Target: DUF4911 domain-containing protein, from Thermotogales: MMKDDKLNVQEPVEYDILVKIKKEDVHILNYLLEAEDNVMNIRSFEGEYLKVIATKDTVIDAIRLLENVRNLVDLEIVALKPNTGSAG
Starting binder, a nanobody numbered straight along the chain: QVQLQESGGGLVQAGGSLRLSCAASGTLSSDDIMGWYRQAPGKEREFVAAIKYDGSTLYADSVKGRFTISRDNAKNTVYLQMNSLKPEDTAVYYCAVMNISRATGEVKAYWGQGTQVTVSS

Predicted starting complex, target first:
Amino acid sequence: MMKDDKLNVQEPVEYDILVKIKKEDVHILNYLLEAEDNVMNIRSFEGEYLKVIATKDTVIDAIRLLENVRNLVDLEIVALKPNTGSAG
Amino acid sequence: QVQLQESGGGLVQAGGSLRLSCAASGTLSSDDIMGWYRQAPGKEREFVAAIKYDGSTLYADSVKGRFTISRDNAKNTVYLQMNSLKPEDTAVYYCAVMNISRATGEVKAYWGQGTQVTVSS
């Protein structure tokens, strides 16, 4: 049985938020932001920057949370990039 | 509406120990994280340790193995046992109670007045 294979339309369903943060501090960020109401997913570094994923519905809240936590964790948002979802 | 009272700071020789205490009054919830930060003169405030209501802990790499955080949930009190103290541990130590709402992006942090720890060589 063949899955629907649509290779033609790119729709952003998620956003990549790139964050400048010391690698040793990522576990502090994870510890503080671990939540039942997950607004973002903290992933791994993409080059020098930590990659954080949020949906189109949560990206504004994710940015606000990251900005507001800067008094607890030394970080800086450096870029926001749309991300095409897999199998979308 | 959380008030924090720190105690236990002082002057100690290198290799010595101190125990910091911080009593929180007012309304705390099981979502509140308690912890310690420190700030040396001319430096940025840095994370030291934190503990959640369920007892899970995190330590800065610089203090791991030497410092132990604990909390008494019945007394709303957090402790920092500091062993094998070094001159670089000299700083004002601040107690923190932190509530982070991931759903709204709100971050509430309450800070104590700080207690001085001085480690002489």
């Amino acid at each position: 049985m063949m899955k629907d294979d649509k290779l033609n339309v790119q729709e952003p369903v998620e956003y990549d938020i790139l964050v400048k943060i010391k690698k040793e501090d990522v576990h502090i960020l994870n510890y503080l932001l671990e939540a039942e109401d997950n607004v973002m997913n903290i992933r791994s570094f993409e080059g020098e920057y930590l990659k954080v994923i949020a949906t189109k519905d949560t990206v504004i809240d994710a940015i606000r949370l990251l900005e507001n936590v800067r008094n607890l964790v030394d970080l800086e948002i450096v870029a926001l990039k749309p991300n095409t979802g897999s199998a979308g | 509406q959380v008030q924090l009272q720190e105690s236990g700071g002082g002057l100690v020789q290198a290799g010595g120990s101190l125990r910091l205490s911080c009593a929180a009054s007012g309304t705390l919830s099981s979502d509140d994280i308690m912890g310690w930060y420190r700030q040396a003169p001319g430096k940025e405030r840095e994370f030291v340790a934190a503990i959640k209501y369920d007892g899970s802990t995190l330590y800065a790499d610089s203090v791991k193995g030497r410092f132990t955080i604990s909390r008494d949930n019945a007394k709303n009190t957090v402790y920092l046992q500091m062993n094998s103290l070094k001159p670089e541990d000299t700083a004002v130590y601040y107690c923190a109670v932190m509530n982070i709402s991931r759903a709204t992006g709100e971050v509430k942090a309450y800070w104590g007045q700080g207690t001085q720890v001085t480690v002489s060589s």

Every structure and every outcome in this talk is a computer prediction; nothing here has been measured.

## Step 1: S56→N/R102→V

The S56→N/R102→V change seems to help, by prediction, so both residues are carried forward. Position 56, in CDR2, bonds through its own backbone to the target's Y31, and still does as asparagine. Position 102, in CDR3, changes more: the arginine lies against the target's L65, while the valine sits against E36 and V39. Perhaps an uncharged side chain suits V39 better, but the two changes arrive together, so neither can claim the gain.

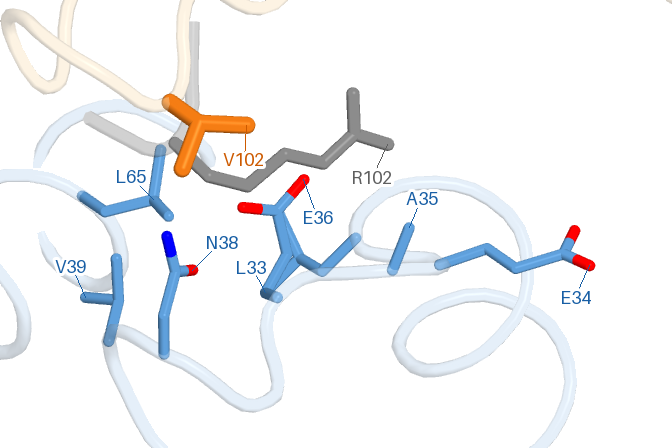
R102→V, with the old side chain in gray, the new one in orange and target residues, including E36, V39 and L65, in blue. The close-ups each come from a single predicted structure, whose polar contacts are dashed; a bond that most other predictions lack is treated as absent in the text.

## Step 2: K52→L/T57→W

Binding verdict, K52→L/T57→W in the binder: much worsened, by prediction. The best design so far stays as it is. K52, in CDR2, is busy: its backbone and its side chain each hydrogen-bond to Y31 of the target, and its charge pairs with the target's E34. Leucine has no charge to offer E34, a likely part of the loss. T57, next to Y31, makes little contact before the change. The model finds no placement it trusts for this variant.

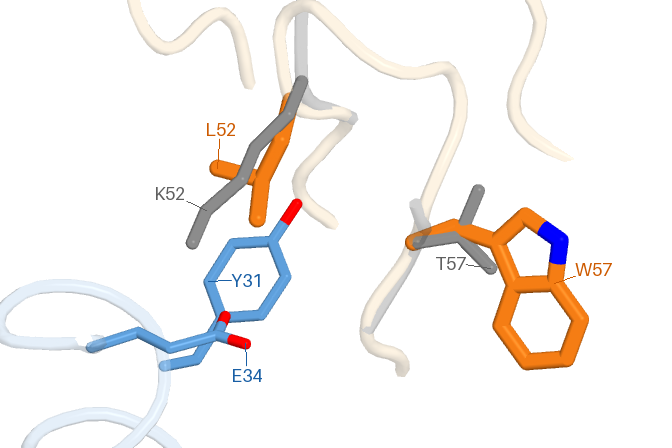
K52→L/T57→W laid onto the earlier design's pose, near target residues Y31 and E34.

## Step 3: I33→A/K52→I

After I33→A/K52→I, the binder is predicted to show a large loss in affinity relative to the best design so far, which is kept. I33, in CDR1, only grazes the target's Y31 and L32, and alanine offers less surface still. At 52, isoleucine is greasy where lysine is charged, so the salt bridge to E34 cannot form. That fits the previous step, though again two changes are tested at once, and no reliable pose comes out.

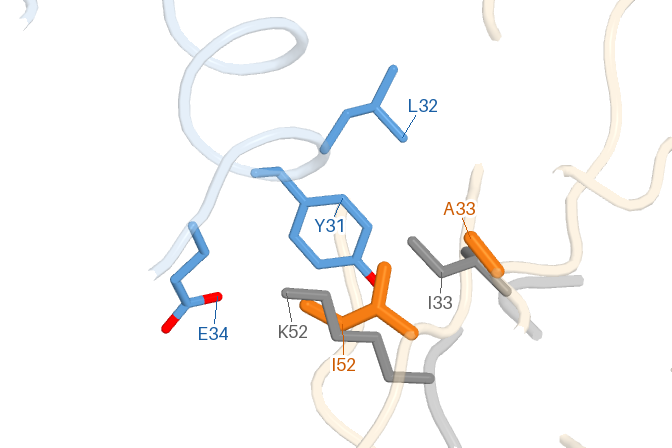
K52→I/I33→A laid onto the earlier design's pose, near target residues Y31, L32 and E34.

## Step 4: S101→R/G105→T

Predicted affinity for the S101→R/G105→T variant goes up, and both residues are carried forward. Both sit in CDR3. R101 settles into no steady contact with the target, so the contacts don't show what it contributes. T105 keeps the backbone hydrogen bond that G105 makes to the target's N68, and its new side chain also rests against D61, R64 and L65. That extra surface may explain the gain, but the pair isn't separated.

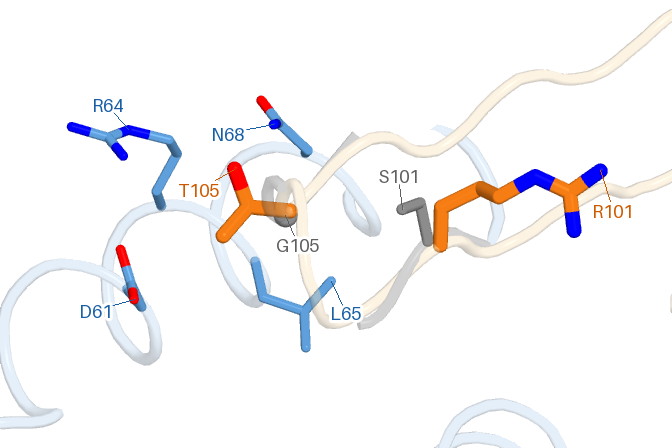
G105→T/S101→R, near target residues D61, R64, L65 and N68.

## Step 5: L58→V/V102→R

The L58→V/V102→R change seems to hurt, and badly, in the prediction. The best design so far stands. L58, in CDR2, lies against the target's H27, I28 and Y31; valine is shorter and may reach them less well. V102 touches E36, V39 and L65. Arginine there is simply the starting residue coming back, and the starting binder had a usable pose with it, so the contacts don't explain so large a drop. This variant has no trustworthy pose.

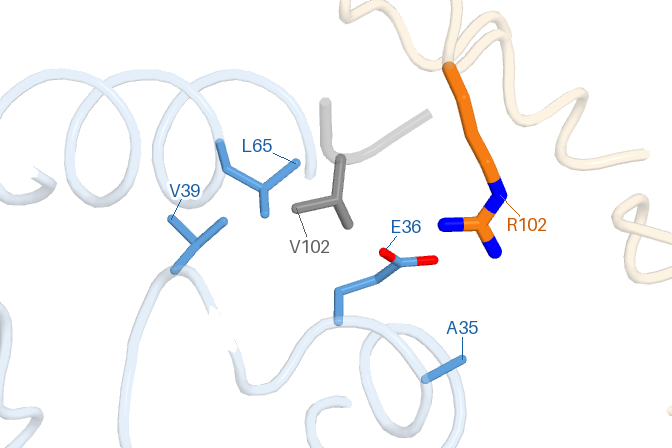
V102→R laid onto the earlier design's pose, near target residues A35, E36, V39 and L65.

## Step 6: A50→I/T57→L

Binding verdict, A50→I/T57→L in the binder: much worsened, by prediction, so neither residue is kept. Here the model does give a pose, and it is informative. A50, in CDR2, bonds through its backbone to the target's Y31. I50 still touches Y31, and L32 too, but that backbone bond is gone, and so is the side-chain bond from the neighboring K52 to Y31's backbone. The larger isoleucine probably crowds a close fit. L57 touches Y31 as lightly as T57 does.

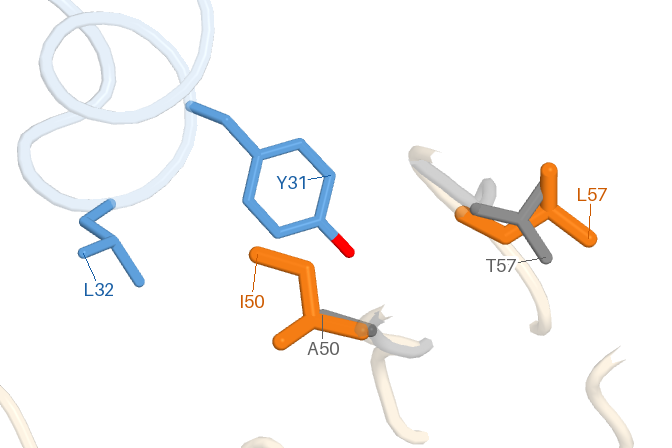
A50→I/T57→L, near target residues Y31 and L32.

## Step 7: K52→M/T57→I

After K52→M/T57→I, the binder is predicted to show a large loss in affinity relative to the best design so far, which carries on unchanged. Methionine is long, as lysine is, but uncharged, so it cannot replace the salt bridge to the target's E34. Length alone seems not to be enough at 52. The partner change puts a greasier residue at 57, beside Y31, and may share the blame. The model commits to no pose.

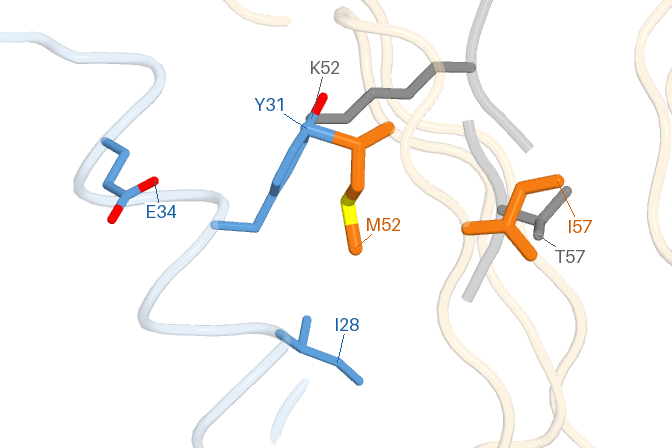
K52→M/T57→I, near target residues I28, Y31 and E34.

## Step 8: A50→T/V107→M

Predicted affinity for the A50→T/V107→M variant goes down, by a wide margin, and the best design so far is unchanged. A50 sits close against the target's Y31, and threonine is bulkier. V107, in CDR3, lies against N68 and V69 of the target, and methionine is longer. Both changes add size where the binder is already in contact, so crowding is a fair guess, but with no dependable pose we can't see which one matters.

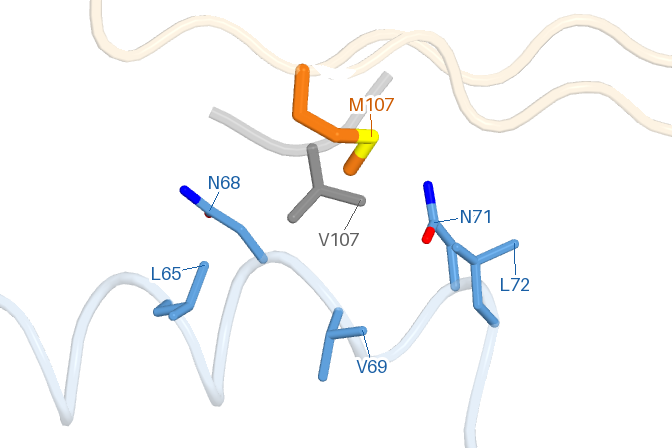
V107→M laid onto the earlier design's pose, near target residues L65, N68, V69, N71 and L72.

## Step 9: I51→W/I100→L

The I51→W/I100→L change seems to hurt, and badly, in the prediction, so we stay with the best design so far. I51, in CDR2, gives a backbone hydrogen bond to the target's Y31, and a bulky tryptophan may disturb the loop that holds it. I100, in CDR3, lies against the target's L32. Leucine is just as greasy and the same size, only differently branched, so it is hard to say how much it adds to the loss. The pose is unresolved.

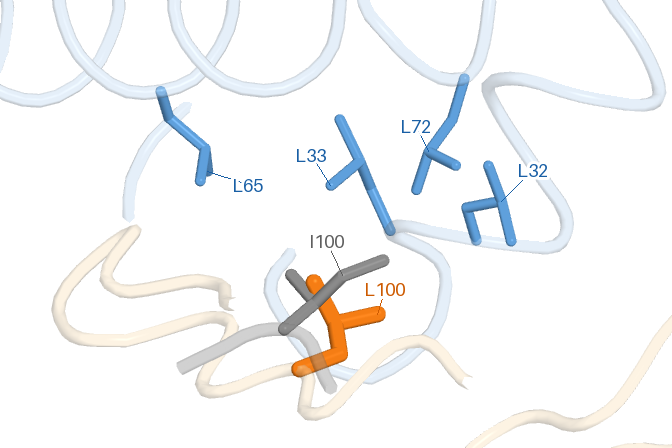
I100→L laid onto the earlier design's pose, near target residues L32, L33, L65 and L72.

## Step 10: N56→R/V107→I

Binding verdict, N56→R/V107→I in the binder: much worsened, by prediction, and both changes are dropped. N56 holds the target's Y31 through its backbone, which any residue could do in principle, but arginine brings a long, charged side chain. V107→I adds very little, one more carbon against N68 and V69. Either could be at fault, and without a pose the model trusts, the contacts can't decide.

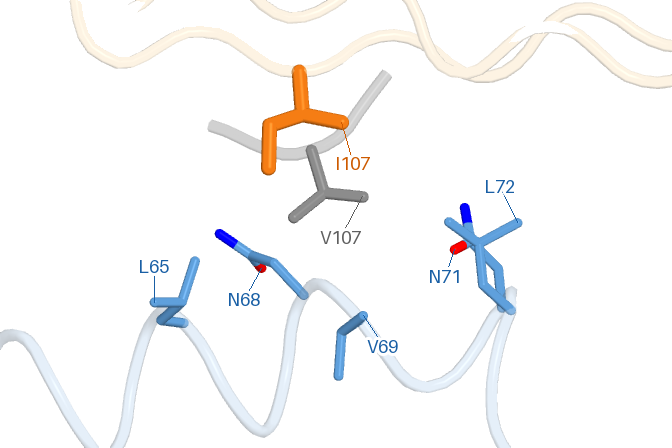
V107→I laid onto the earlier design's pose, near target residues L65, N68, V69, N71 and L72.

## Step 11: L58→M/T105→S

After L58→M/T105→S, the binder is predicted to show a large loss in affinity relative to the best design so far, which remains in place. Methionine is greasy like leucine, but more flexible, beside the target's H27, I28 and Y31. Serine keeps threonine's hydroxyl and loses its methyl, so it has less surface to set against D61, R64 and L65. That may matter, but the model offers no firm pose to check it.

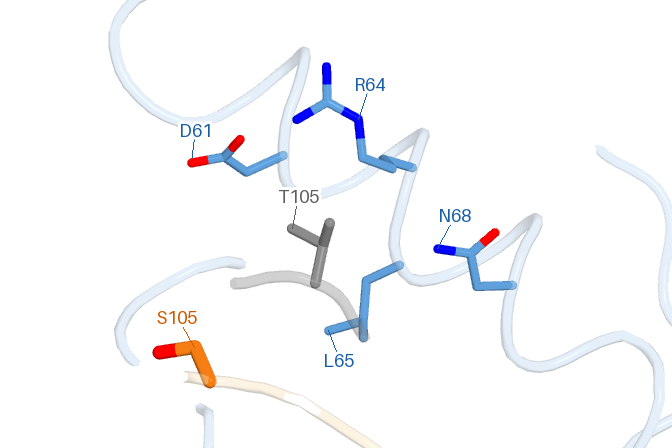
T105→S laid onto the earlier design's pose, near target residues D61, R64, L65 and N68.

## Step 12: L58→F/V107→I

Predicted affinity for the L58→F/V107→I variant goes down, again by a lot, and the best design so far is retained. This time the binder moves to another part of the target. F58 now lies against K20, Y49, E76 and V78, and I107 against V59, I60, I63 and L80. Larger greasy side chains may favor that other greasy surface, but the pair doesn't tell us which one drives the move.

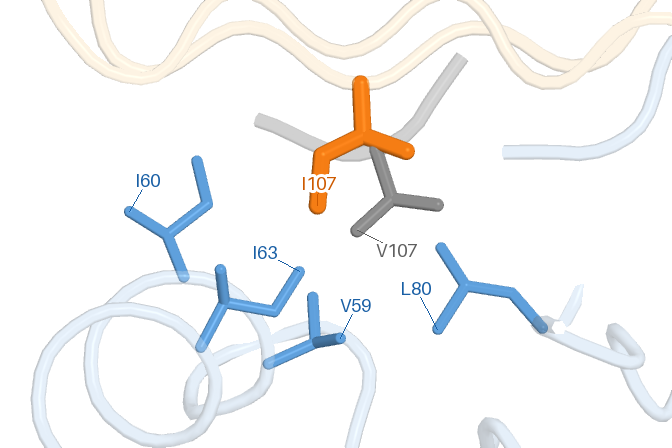
V107→I, with the old binder laid onto the new pose, near target residues V59, I60, I63 and L80.

## Step 13: I33→L/V107→T

The I33→L/V107→T change seems to hurt, and badly, in the prediction, and neither residue is kept. I33→L is mild, at a position that only brushes the target's Y31 and L32. V107→T keeps roughly the same size but puts a polar hydroxyl where valine meets N68 and V69. Polarity at 107 is the likelier problem, though that is a guess, as the model gives no reliable pose.

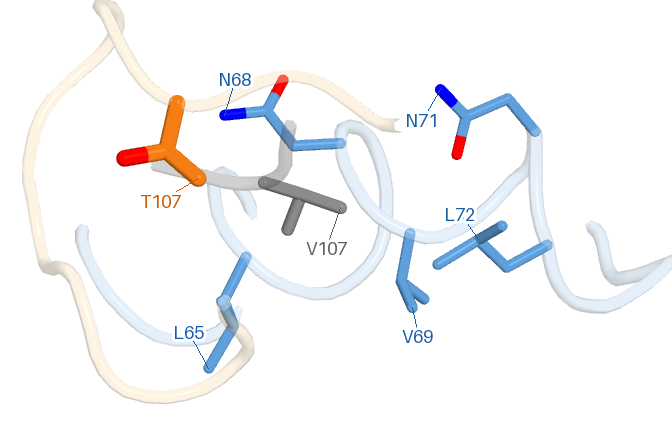
V107→T laid onto the earlier design's pose, near target residues L65, N68, V69, N71 and L72.

## Step 14: T57→P/L58→G

Binding verdict, T57→P/L58→G in the binder: improved, by prediction, and both residues are carried forward. On contacts alone this is surprising. L58 touches the target's H27, I28 and Y31, and G58 keeps only a light touch on Y31. P57 does no more than T57 did. Elsewhere, V107 now also reaches L72. Proline is rigid and glycine flexible, so the loop's shape may have changed, but the contacts don't settle it, or say which change helps.

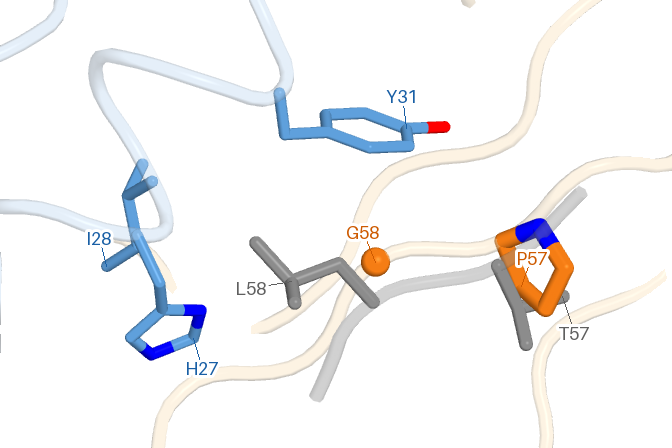
L58→G/T57→P, near target residues H27, I28 and Y31.

## Step 15: N56→Q/T105→I

After N56→Q/T105→I, the binder is predicted to show a large loss in affinity relative to the best design so far, which is kept. The binder again shifts to a different site: Q56 lies against the target's E76 and I105 against I60. The bonds that N56 and T105 make to Y31 and N68 are lost. Isoleucine, unlike threonine, is wholly greasy, which may favor the move, but glutamine changes alongside it.

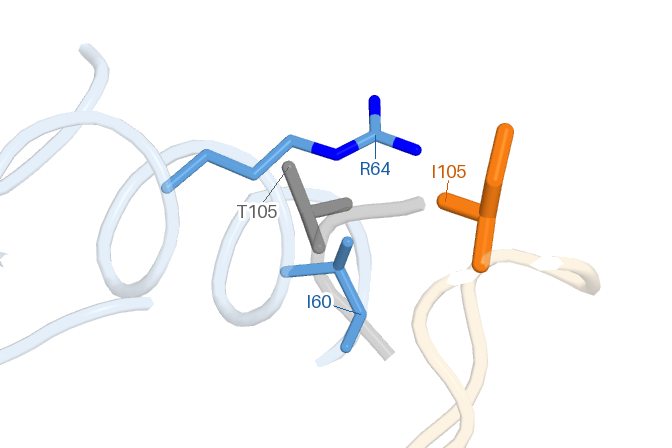
T105→I, with the old binder laid onto the new pose, near target residues I60 and R64.

## Step 16: A50→Q/T105→V

Predicted affinity for the A50→Q/T105→V variant goes down, steeply, and the best design so far holds. Glutamine is much larger than the alanine it replaces beside the target's Y31. Valine has nearly threonine's shape but no hydroxyl, next to the charged D61 and R64. Size at 50 looks the more obvious trouble, though the two aren't tested apart and the pose is uncertain.

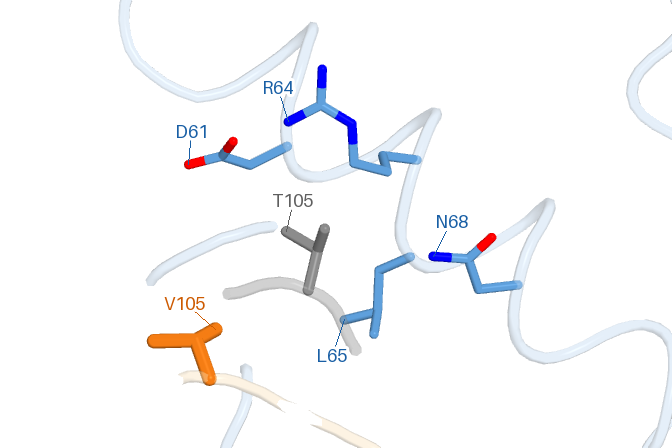
T105→V laid onto the earlier design's pose, near target residues D61, R64, L65 and N68.

## Step 17: V102→Y/V107→S

The V102→Y/V107→S change seems to hurt, and badly, in the prediction, so both valines stay. V102 rests against the target's E36 and V39, and tyrosine is far bulkier. V107 touches N68, V69 and L72, and serine is smaller and polar, so it has little to offer the greasy V69 and L72. Both are plausible causes, and the model has no pose it trusts to separate them.

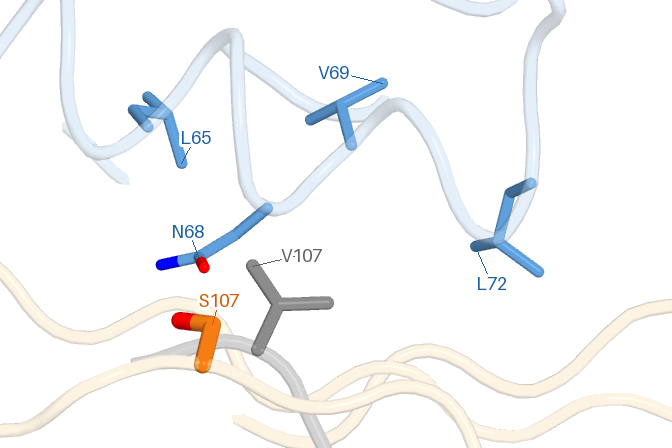
V107→S, near target residues L65, N68, V69 and L72.

## Step 18: K52→Y/V102→N

Binding verdict, K52→Y/V102→N in the binder: much worsened, by prediction, and neither change is kept. Tyrosine can still hydrogen-bond, but it carries no positive charge for the target's E34. Asparagine is polar where V102 meets V39. The lost charge is the likelier cause, as with the other residues tried at 52, but no clear pose emerges to confirm it.

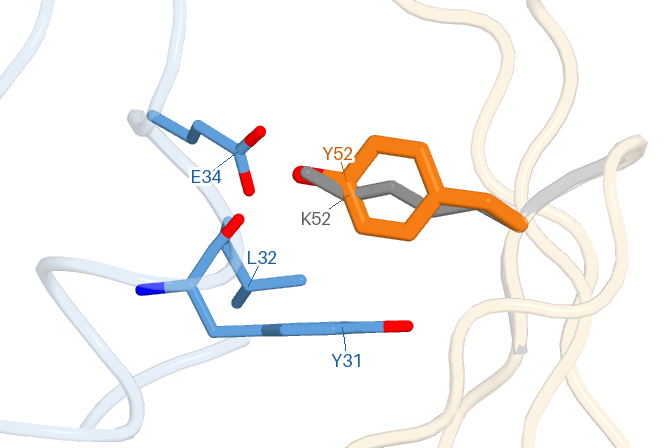
K52→Y laid onto the earlier design's pose, near target residues Y31, L32 and E34.

## Where we end up

The best design overall is the one from step 14, carrying N56, P57, G58, R101, V102 and T105. It is predicted to bind far better than the starting binder, with a confident modelled interface.

Final binder: QVQLQESGGGLVQAGGSLRLSCAASGTLSSDDIMGWYRQAPGKEREFVAAIKYDGNPGYADSVKGRFTISRDNAKNTVYLQMNSLKPEDTAVYYCAVMNIRVATTEVKAYWGQGTQVTVSS

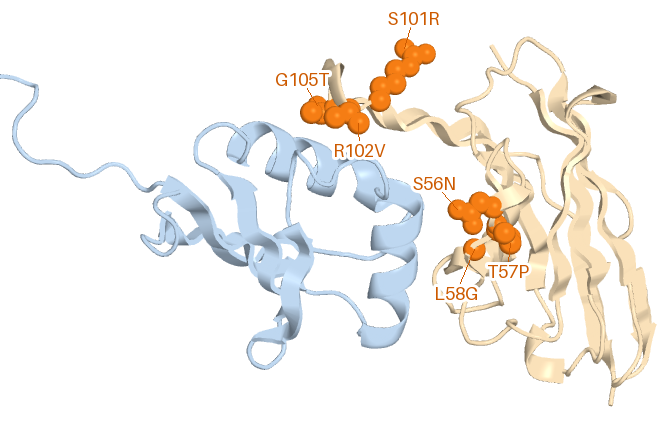
The whole final complex, target in pale blue and binder in pale orange, with the side chains that differ from the start as orange spheres.

## What this target wants

The predictions favor a binder that grips the target's Y31 and E34 with CDR2 and lays CDR3 along L32, L65, N68, V69 and L72.

At 52 they favor lysine. Leucine, isoleucine, methionine and tyrosine all come with large losses, and none can pair its charge with E34. At 50 they favor small alanine; isoleucine, threonine and glutamine are all bigger, and all fare badly. At 107 they favor valine, uncharged, greasy and of modest size: methionine, isoleucine, threonine and serine all sit in losing pairs. Every one of these changes has a partner, so the patterns are suggestive, not proven.

At 105, threonine arrives with a gain, while serine, isoleucine and valine come with losses, which hints that both its methyl and its hydroxyl are useful. At 102, valine is the residue to keep, with arginine, tyrosine and asparagine all in losing pairs, though the starting binder did manage a pose with arginine. At 56, asparagine is favored over the longer arginine and glutamine.

Position 58 is a warning against reading contacts too literally. Valine, methionine and phenylalanine there all come with losses, yet glycine, which touches less, comes with a gain beside P57. What to avoid, then, is losing the charge at 52, adding bulk at 50, and putting larger greasy residues at 58 and 107 together, the pair that came with a move to another site.